The target is a self-protective colicin-like immunity protein from Micromonosporaceae, or possibly one domain of it.

Target sequence: MASLIMVRPGRDWQSTGGLFEWTLEYLIPRLGDTKTADWLRMVVAENLGSLWIPDLPDSGKEEIYALLRSGLVAAARDELPEGPGKGDALAQLRELVALTWDDC

Starting minibinder, 73 residues: SRRKRRRAENMFRRFRRLARAIAKQNGATSLTVIAEYDDDDDYYYVEVVVPGNPELAERIALNGEAIIRALKQ

The two are predicted to dock like this:
């Protein structure tokens, strides 16, 4: 089942449910904003399959963008299992990071 | 098609659950969400009503439109 992140208005990113969940689990322990971390935990726990970043409080939203840009792909390279799909997953995560920028 | 309808129904079910969670977080005590795919006309429909809070209803509906964009890809 496909999962979705609305990264910015009109800029949607689709993934498998597994990659979506992994991405949220990367963010959750790194987020300092506890309300945002709790919201992401609820999305995962309830299996909602969708995260709408622009609807989050401004402080949590900007923290998510910064965390995605600073470490997502490096963490994925280290943590995702080796196999034929890893390269495609890394490329997809790089696309997610690219969508965080306003002028793209 | 049957695949297209099934995909839409699965995503809309999750959307309605998320919409209820968003409404609850914002203090709404009632929420009406219509999210459907008309297989005959190949048409997707979302309508959200939050009594007393039309701005919240609009935000939820915009997220429903993102679901529709994903379904059309």
């Amino acid at each position: 089942m496909a999962s979705l992140i609305m990264v910015r208005p009109g800029r949607d990113w689709q993934s498998t449910g597994g990659l979506f969940e992994w991405t949220l689990e990367y963010l959750i322990p790194r987020l300092g904003d506890t309300k945002t971390a709790d919201w992401l935990r609820m999305v995962v726990a309830e299996n909602l399959g969708s995260l709408w970043i622009p609807d989050l409080p401004d402080s949590g939203k900007e923290e998510i963008y910064a965390l995605l840009r600073s470490g997502l792909v490096a963490a994925a390279r280290d943590e995702l299992p080796e196999g034929p799909g890893k390269g495609d997953a890394l490329a997809q995560l790089r696309e997610l990071v690219a969508l965080t920028w306003d002028d793209c | 098609s049957r695949r297209k309808r099934r995909r839409a129904e699965n995503m809309f079910r999750r959307f309605r659950r998320l919409a209820r969670a968003i409404a609850k977080q914002n203090g709404a005590t009632s929420l009406t969400v219509i999210a459907e795919y008309d297989d005959d006309d190949d048409y997707y429909y979302v309508e959200v009503v939050v009594p007393g809070n039309p701005e919240l209803a609009e935000r939820i509906a915009l997220n429903g439109e993102a679901i529709i964009r994903a379904l059309k890809q």

The site on the target combines nonpolar side chains (Leu4, Trp39, Met42, Leu48 and Trp52) with acidic ones (Asp12, Glu46 and Asp55), and the binder meets it mainly through two helices. All structures and binding effects here are computed rather than measured. Each mutant is compared with its parent, the best design so far, and mutations always refer to the binder.

Is the A21H mutant predicted to strengthen or weaken binding to the target?

Prediction: It strengthens binding greatly and becomes the parent. In the binder's first helix, Ala21 touches only the target's Met42. Histidine keeps that contact, reaches the target's Trp39 and forms a hydrogen bond with its Glu46. A ring with polar nitrogens seems well suited to a spot where nonpolar and acidic side chains meet.

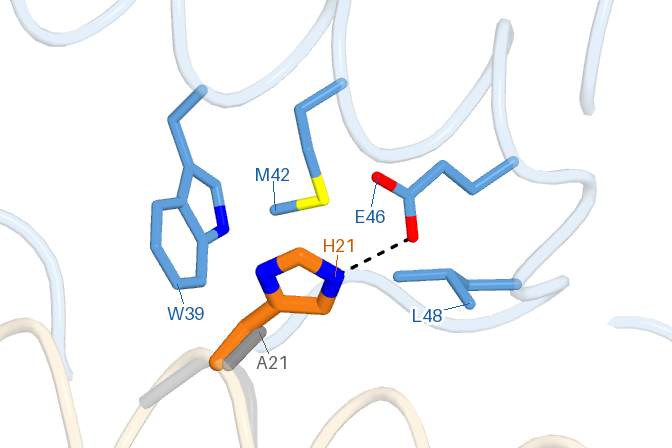
A21H with target Trp39, Met42, Glu46 and Leu48, showing the old side chain in gray, the new one in orange and target residues in blue. Throughout, dashed lines are the polar contacts of just the one model drawn; the text follows the consensus of the predictions, so the two can differ.

Suppose I22E were introduced into the binder. What would happen to its binding?

Prediction: It would probably weaken sharply, so the parent stays. Ile22, in the binder's first helix, rests against the target's Trp39 and Trp52. The mutant cannot be placed reliably on the target, leaving its contacts unknown, but burying a negative charge against these aromatic rings is plausibly costly.

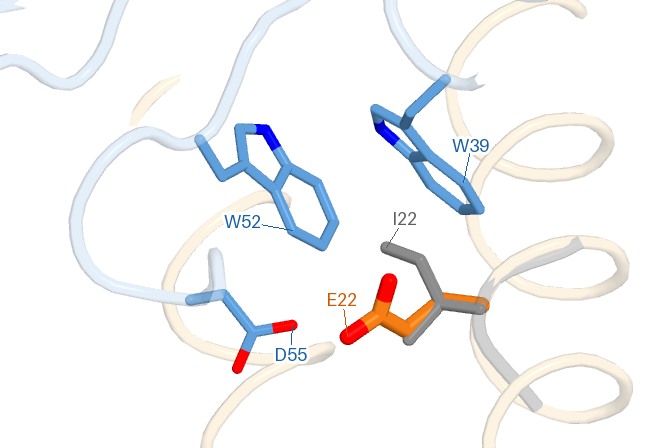
I22E laid onto the parent's pose, with target Trp39, Trp52 and Asp55.

Does the H21L mutant bind more tightly or more loosely than the parent?

Prediction: Far more loosely, and histidine is kept. Leucine still touches the target's Trp39 and Met42 but cannot hydrogen-bond to its Glu46. The binder's Arg14 also loses contact with target Met1. Nonpolar bulk alone appears insufficient at position 21.

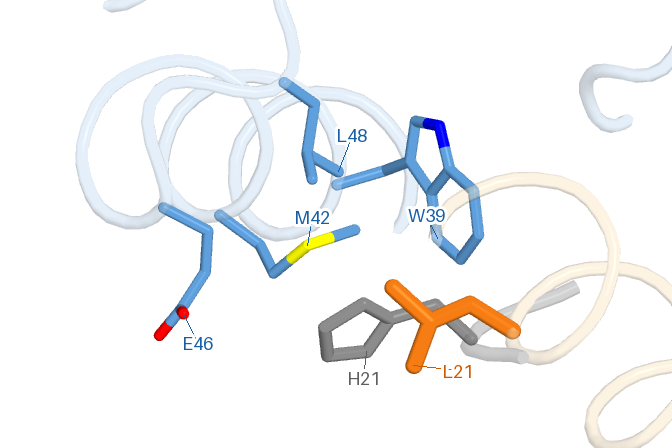
H21L with target Trp39, Met42, Glu46 and Leu48.

Is N10F expected to strengthen or weaken binding?

Prediction: It strengthens binding and is carried forward. Asn10, in the binder's first helix, touches target Met1, whereas phenylalanine finds no lasting partner on the target. The binder's Arg14 loses its contact with Met1 as well. These contacts do not explain the gain.

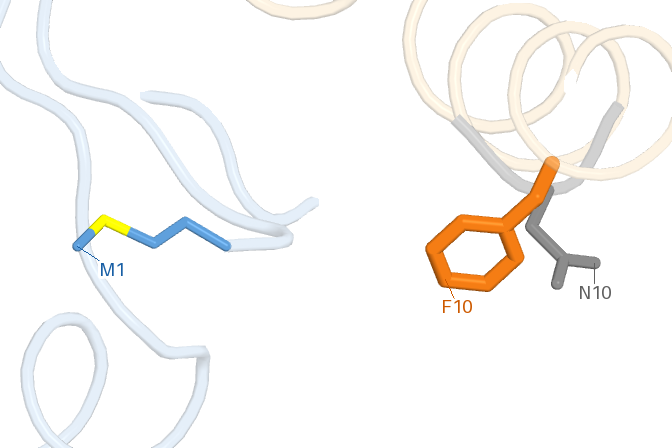
N10F with target Met1.

What would happen to binding if Q73N were introduced?

Prediction: Probably little change, and the parent stays. At the binder's C-terminus, glutamine and the shorter asparagine both hydrogen-bond to target Gln14, so either amide seems adequate. Elsewhere, binder Met11 gains contact with target Ala2, while binder His21 fits less closely against target Glu46.

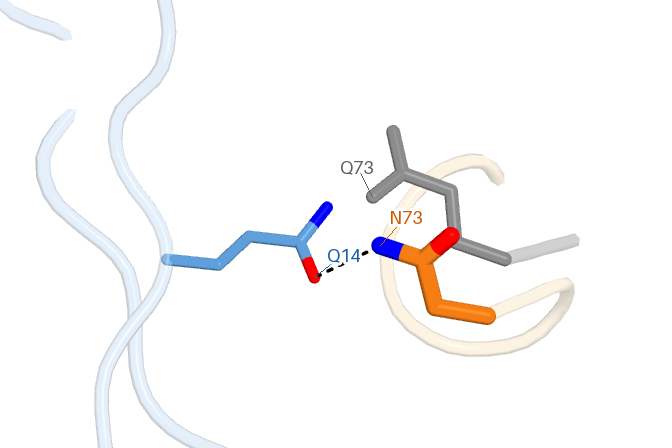
Q73N with target Gln14.

Does N63L make the binder hold the target more tightly or more loosely?

Prediction: More loosely, so asparagine remains. Asn63, in the binder's second helix, lies against target Trp52, and leucine does the same. The contacts leave the loss unexplained, though a polar amide may suit this environment better than a purely nonpolar group.

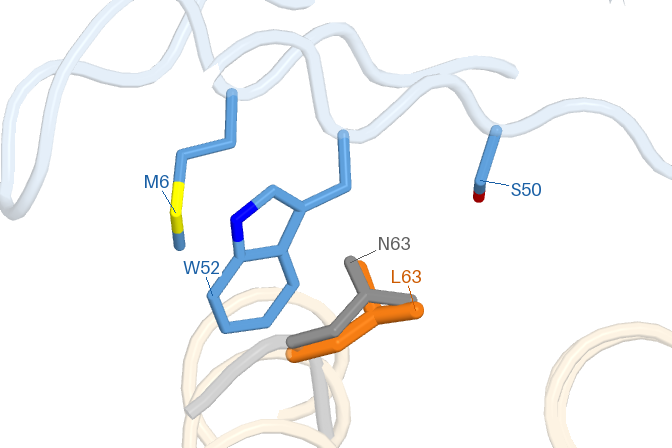
N63L with target Met6, Ser50 and Trp52.

Is the Q73T mutant predicted to strengthen or weaken binding?

Prediction: Neither; binding stays about the same, and glutamine is retained. Threonine also forms the hydrogen bond to target Gln14. The end of the binder apparently accepts a hydroxyl as readily as an amide.

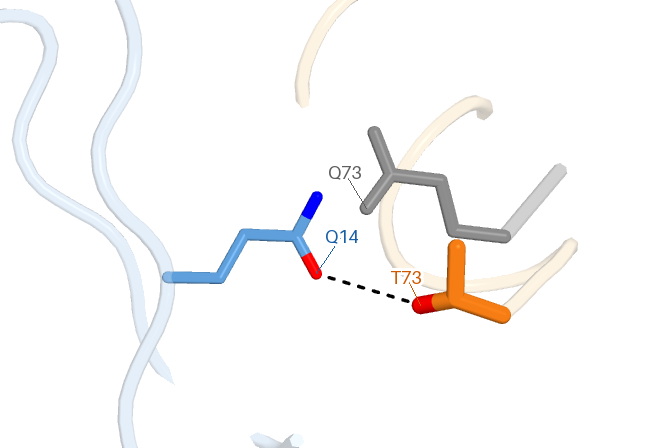
Q73T with target Gln14.

Suppose N26H/N63L were introduced together. How would binding respond?

Prediction: It would probably weaken greatly, and neither mutation is kept. In the parent, Asn26 of the first helix has no persistent target contact, while Asn63 touches target Trp52. No dependable bound arrangement emerges for the mutant. N63L is unfavorable alone and may contribute, but the larger loss cannot be assigned to either mutation.

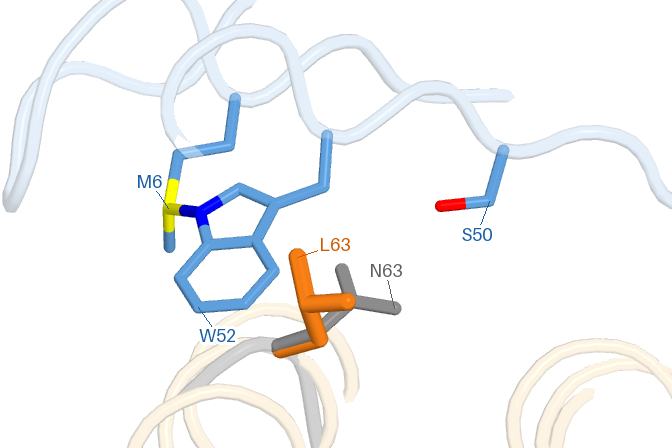
N63L from the double mutant, laid onto the parent's pose, with target Met6, Ser50 and Trp52.

Compared with the parent, does V49D bind more tightly or more loosely?

Prediction: Neither; it binds about as well and is not adopted. Position 49 lies in the binder's second strand, where neither valine nor aspartate steadily engages the target. That probably explains why the added charge matters so little.

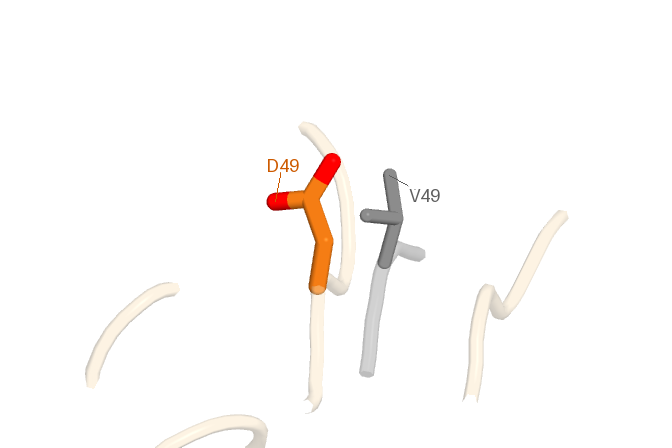
V49D, with no target residue close enough to be drawn.

Is H21L, now made in the parent carrying Phe10, predicted to strengthen or weaken binding?

Prediction: It weakens binding, and histidine again stays. Binder His21 nestles against the target's Trp39, Met42 and Glu46 and hydrogen-bonds to that glutamate, while leucine keeps only the Met42 contact. Binder Arg17 gains a hydrogen bond to the backbone of target Glu46, apparently too little to compensate. Both leucine mutants point to the value of histidine's polar ring.

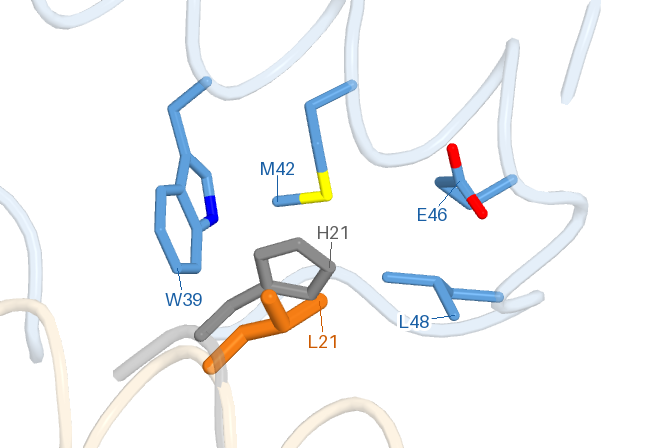
H21L with target Trp39, Met42, Glu46 and Leu48.

If Q25R/Y43A were introduced, what would happen to binding?

Prediction: It would likely improve, and this mutant becomes the parent. Gln25, in the binder's first helix, leans on target Trp39. Arginine preserves that contact and adds a salt bridge to target Asp55 and a hydrogen bond to its backbone. At position 43, in the binder's second strand, neither tyrosine nor alanine makes lasting target contact. Arginine is the likelier source of the gain, but neither mutation is tested alone.

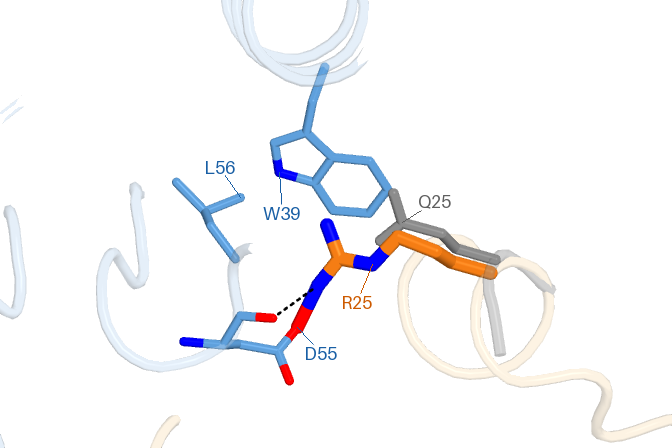
Q25R with target Trp39, Asp55 and Leu56.

Does N26H on its own bind more tightly or more loosely than the new parent?

Prediction: It binds about as well, so the parent stays. Binder Asn26 has no steady partner on the target, whereas histidine touches target Asp55 and hydrogen-bonds to it. The extra contact may add little because the binder's Arg25 and Arg59 already engage that aspartate.

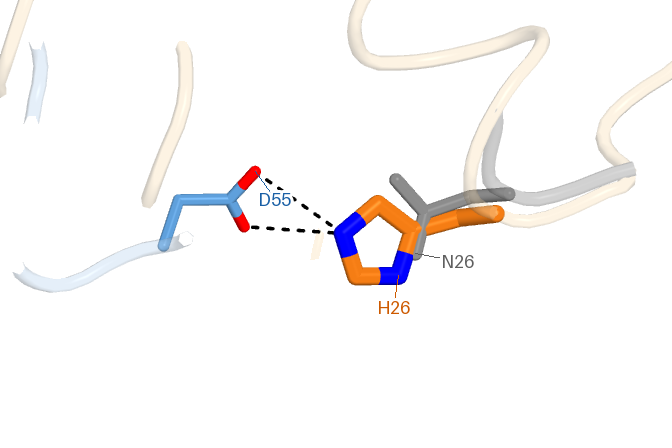
N26H with target Asp55.

Is N63I expected to strengthen or weaken binding?

Prediction: It weakens binding and is set aside. Isoleucine touches target Trp52, just as asparagine does, so the contacts again offer no clear cause. With leucine also unfavorable, the smaller size or the polarity of asparagine may be what matters.

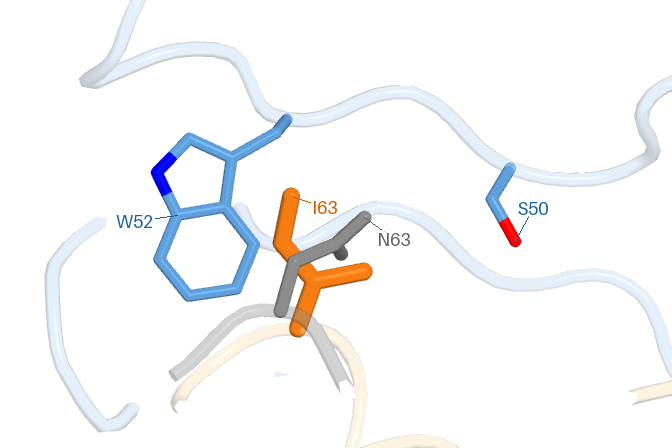
N63I with target Ser50 and Trp52.

Suppose the binder carried A61K. What would happen to its binding?

Prediction: Probably very little, and alanine is kept. Although position 61 belongs to the binder's second helix, neither side chain makes sustained contact with the target. The long, charged lysine presumably finds room outside the interface.

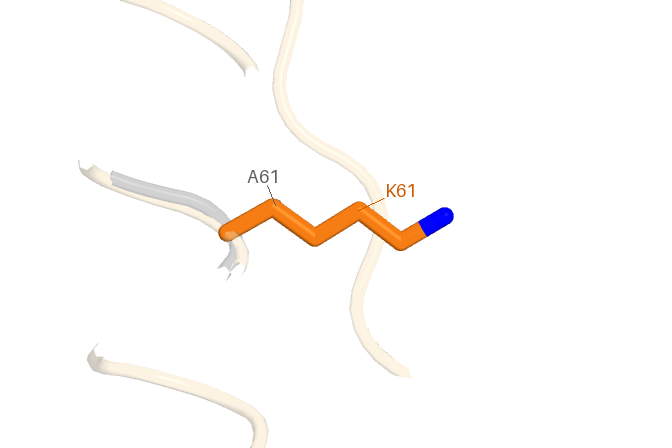
A61K, with no target residue near enough to be drawn.

Does the R25F mutant bind more tightly or more loosely than the parent?

Prediction: Far more loosely, so arginine remains. Phenylalanine still meets target Trp39 but loses both the salt bridge and the backbone hydrogen bond to target Asp55. Around target Trp52, binder Leu18 gains a contact and binder Asn63 a hydrogen bond, while binder Arg59 loses its contact. The result suggests that position 25 benefits from a side chain that can both lie along the tryptophan and pair with the aspartate.

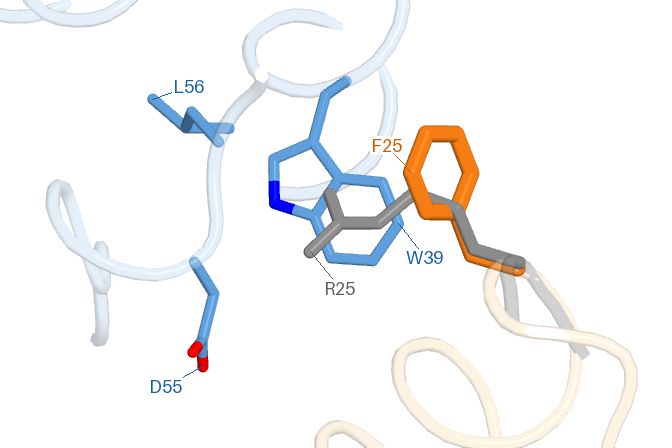
R25F with target Trp39, Asp55 and Leu56.

Is I67V predicted to strengthen or weaken binding?

Prediction: Neither; binding stays about the same, and the parent is unchanged. Ile67, in the binder's second helix, sits against target Leu4. Valine is one carbon smaller but maintains this nonpolar contact, which appears to be enough.

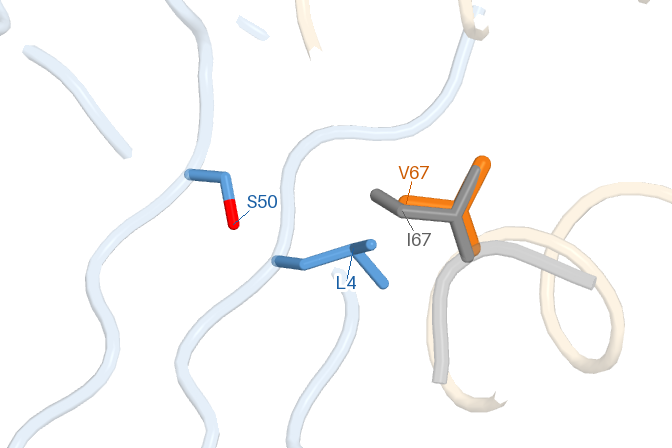
I67V with target Leu4 and Ser50.

The best design overall carries N10F/A21H/Q25R/Y43A. It is predicted to bind far better than the starting design, and its interface is modelled with confidence.

Final sequence: SRRKRRRAEFMFRRFRRLARHIAKRNGATSLTVIAEYDDDDDAYYVEVVVPGNPELAERIALNGEAIIRALKQ

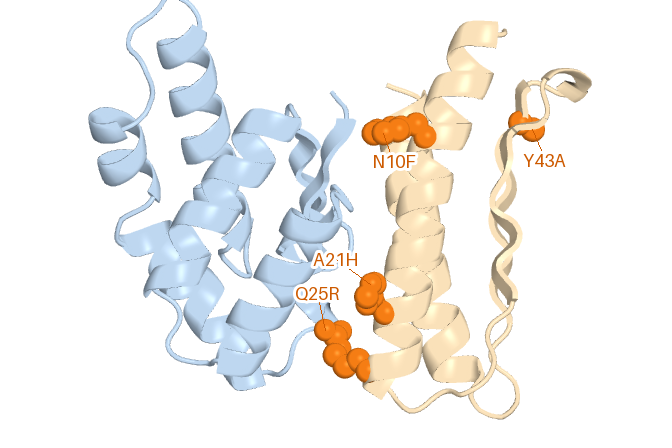
The whole final complex, with the target in pale blue, the binder in pale orange and side chains that differ from the start as orange spheres.

Against this target, the predictions favor a first helix that combines nonpolar contact with polar partners for the acidic residues. Binder position 21 does best with histidine, which touches target Trp39 and Met42 while hydrogen-bonding to Glu46. Position 25 favors arginine, spanning target Trp39 and Asp55, and position 22 favors nonpolar isoleucine over glutamate. The binder's Arg14, Arg17 and Leu18 cover target Leu48, with Arg17 also pairing with target Glu46, though these positions are untested. Phenylalanine is favored at binder position 10 for reasons the contacts do not reveal.

On the binder's second helix, the predictions favor keeping Asn63 against target Trp52, and they accept isoleucine or valine at position 67 against target Leu4. Binder Arg59 and Arg69, also untested, form salt bridges with target Asp55 and Asp12 respectively, and glutamine, asparagine or threonine at position 73 can hydrogen-bond to target Gln14. The changes to avoid are a negative charge at binder position 22 and purely nonpolar replacements for the binder's His21, Arg25 or Asn63, even though each sits beside a target tryptophan.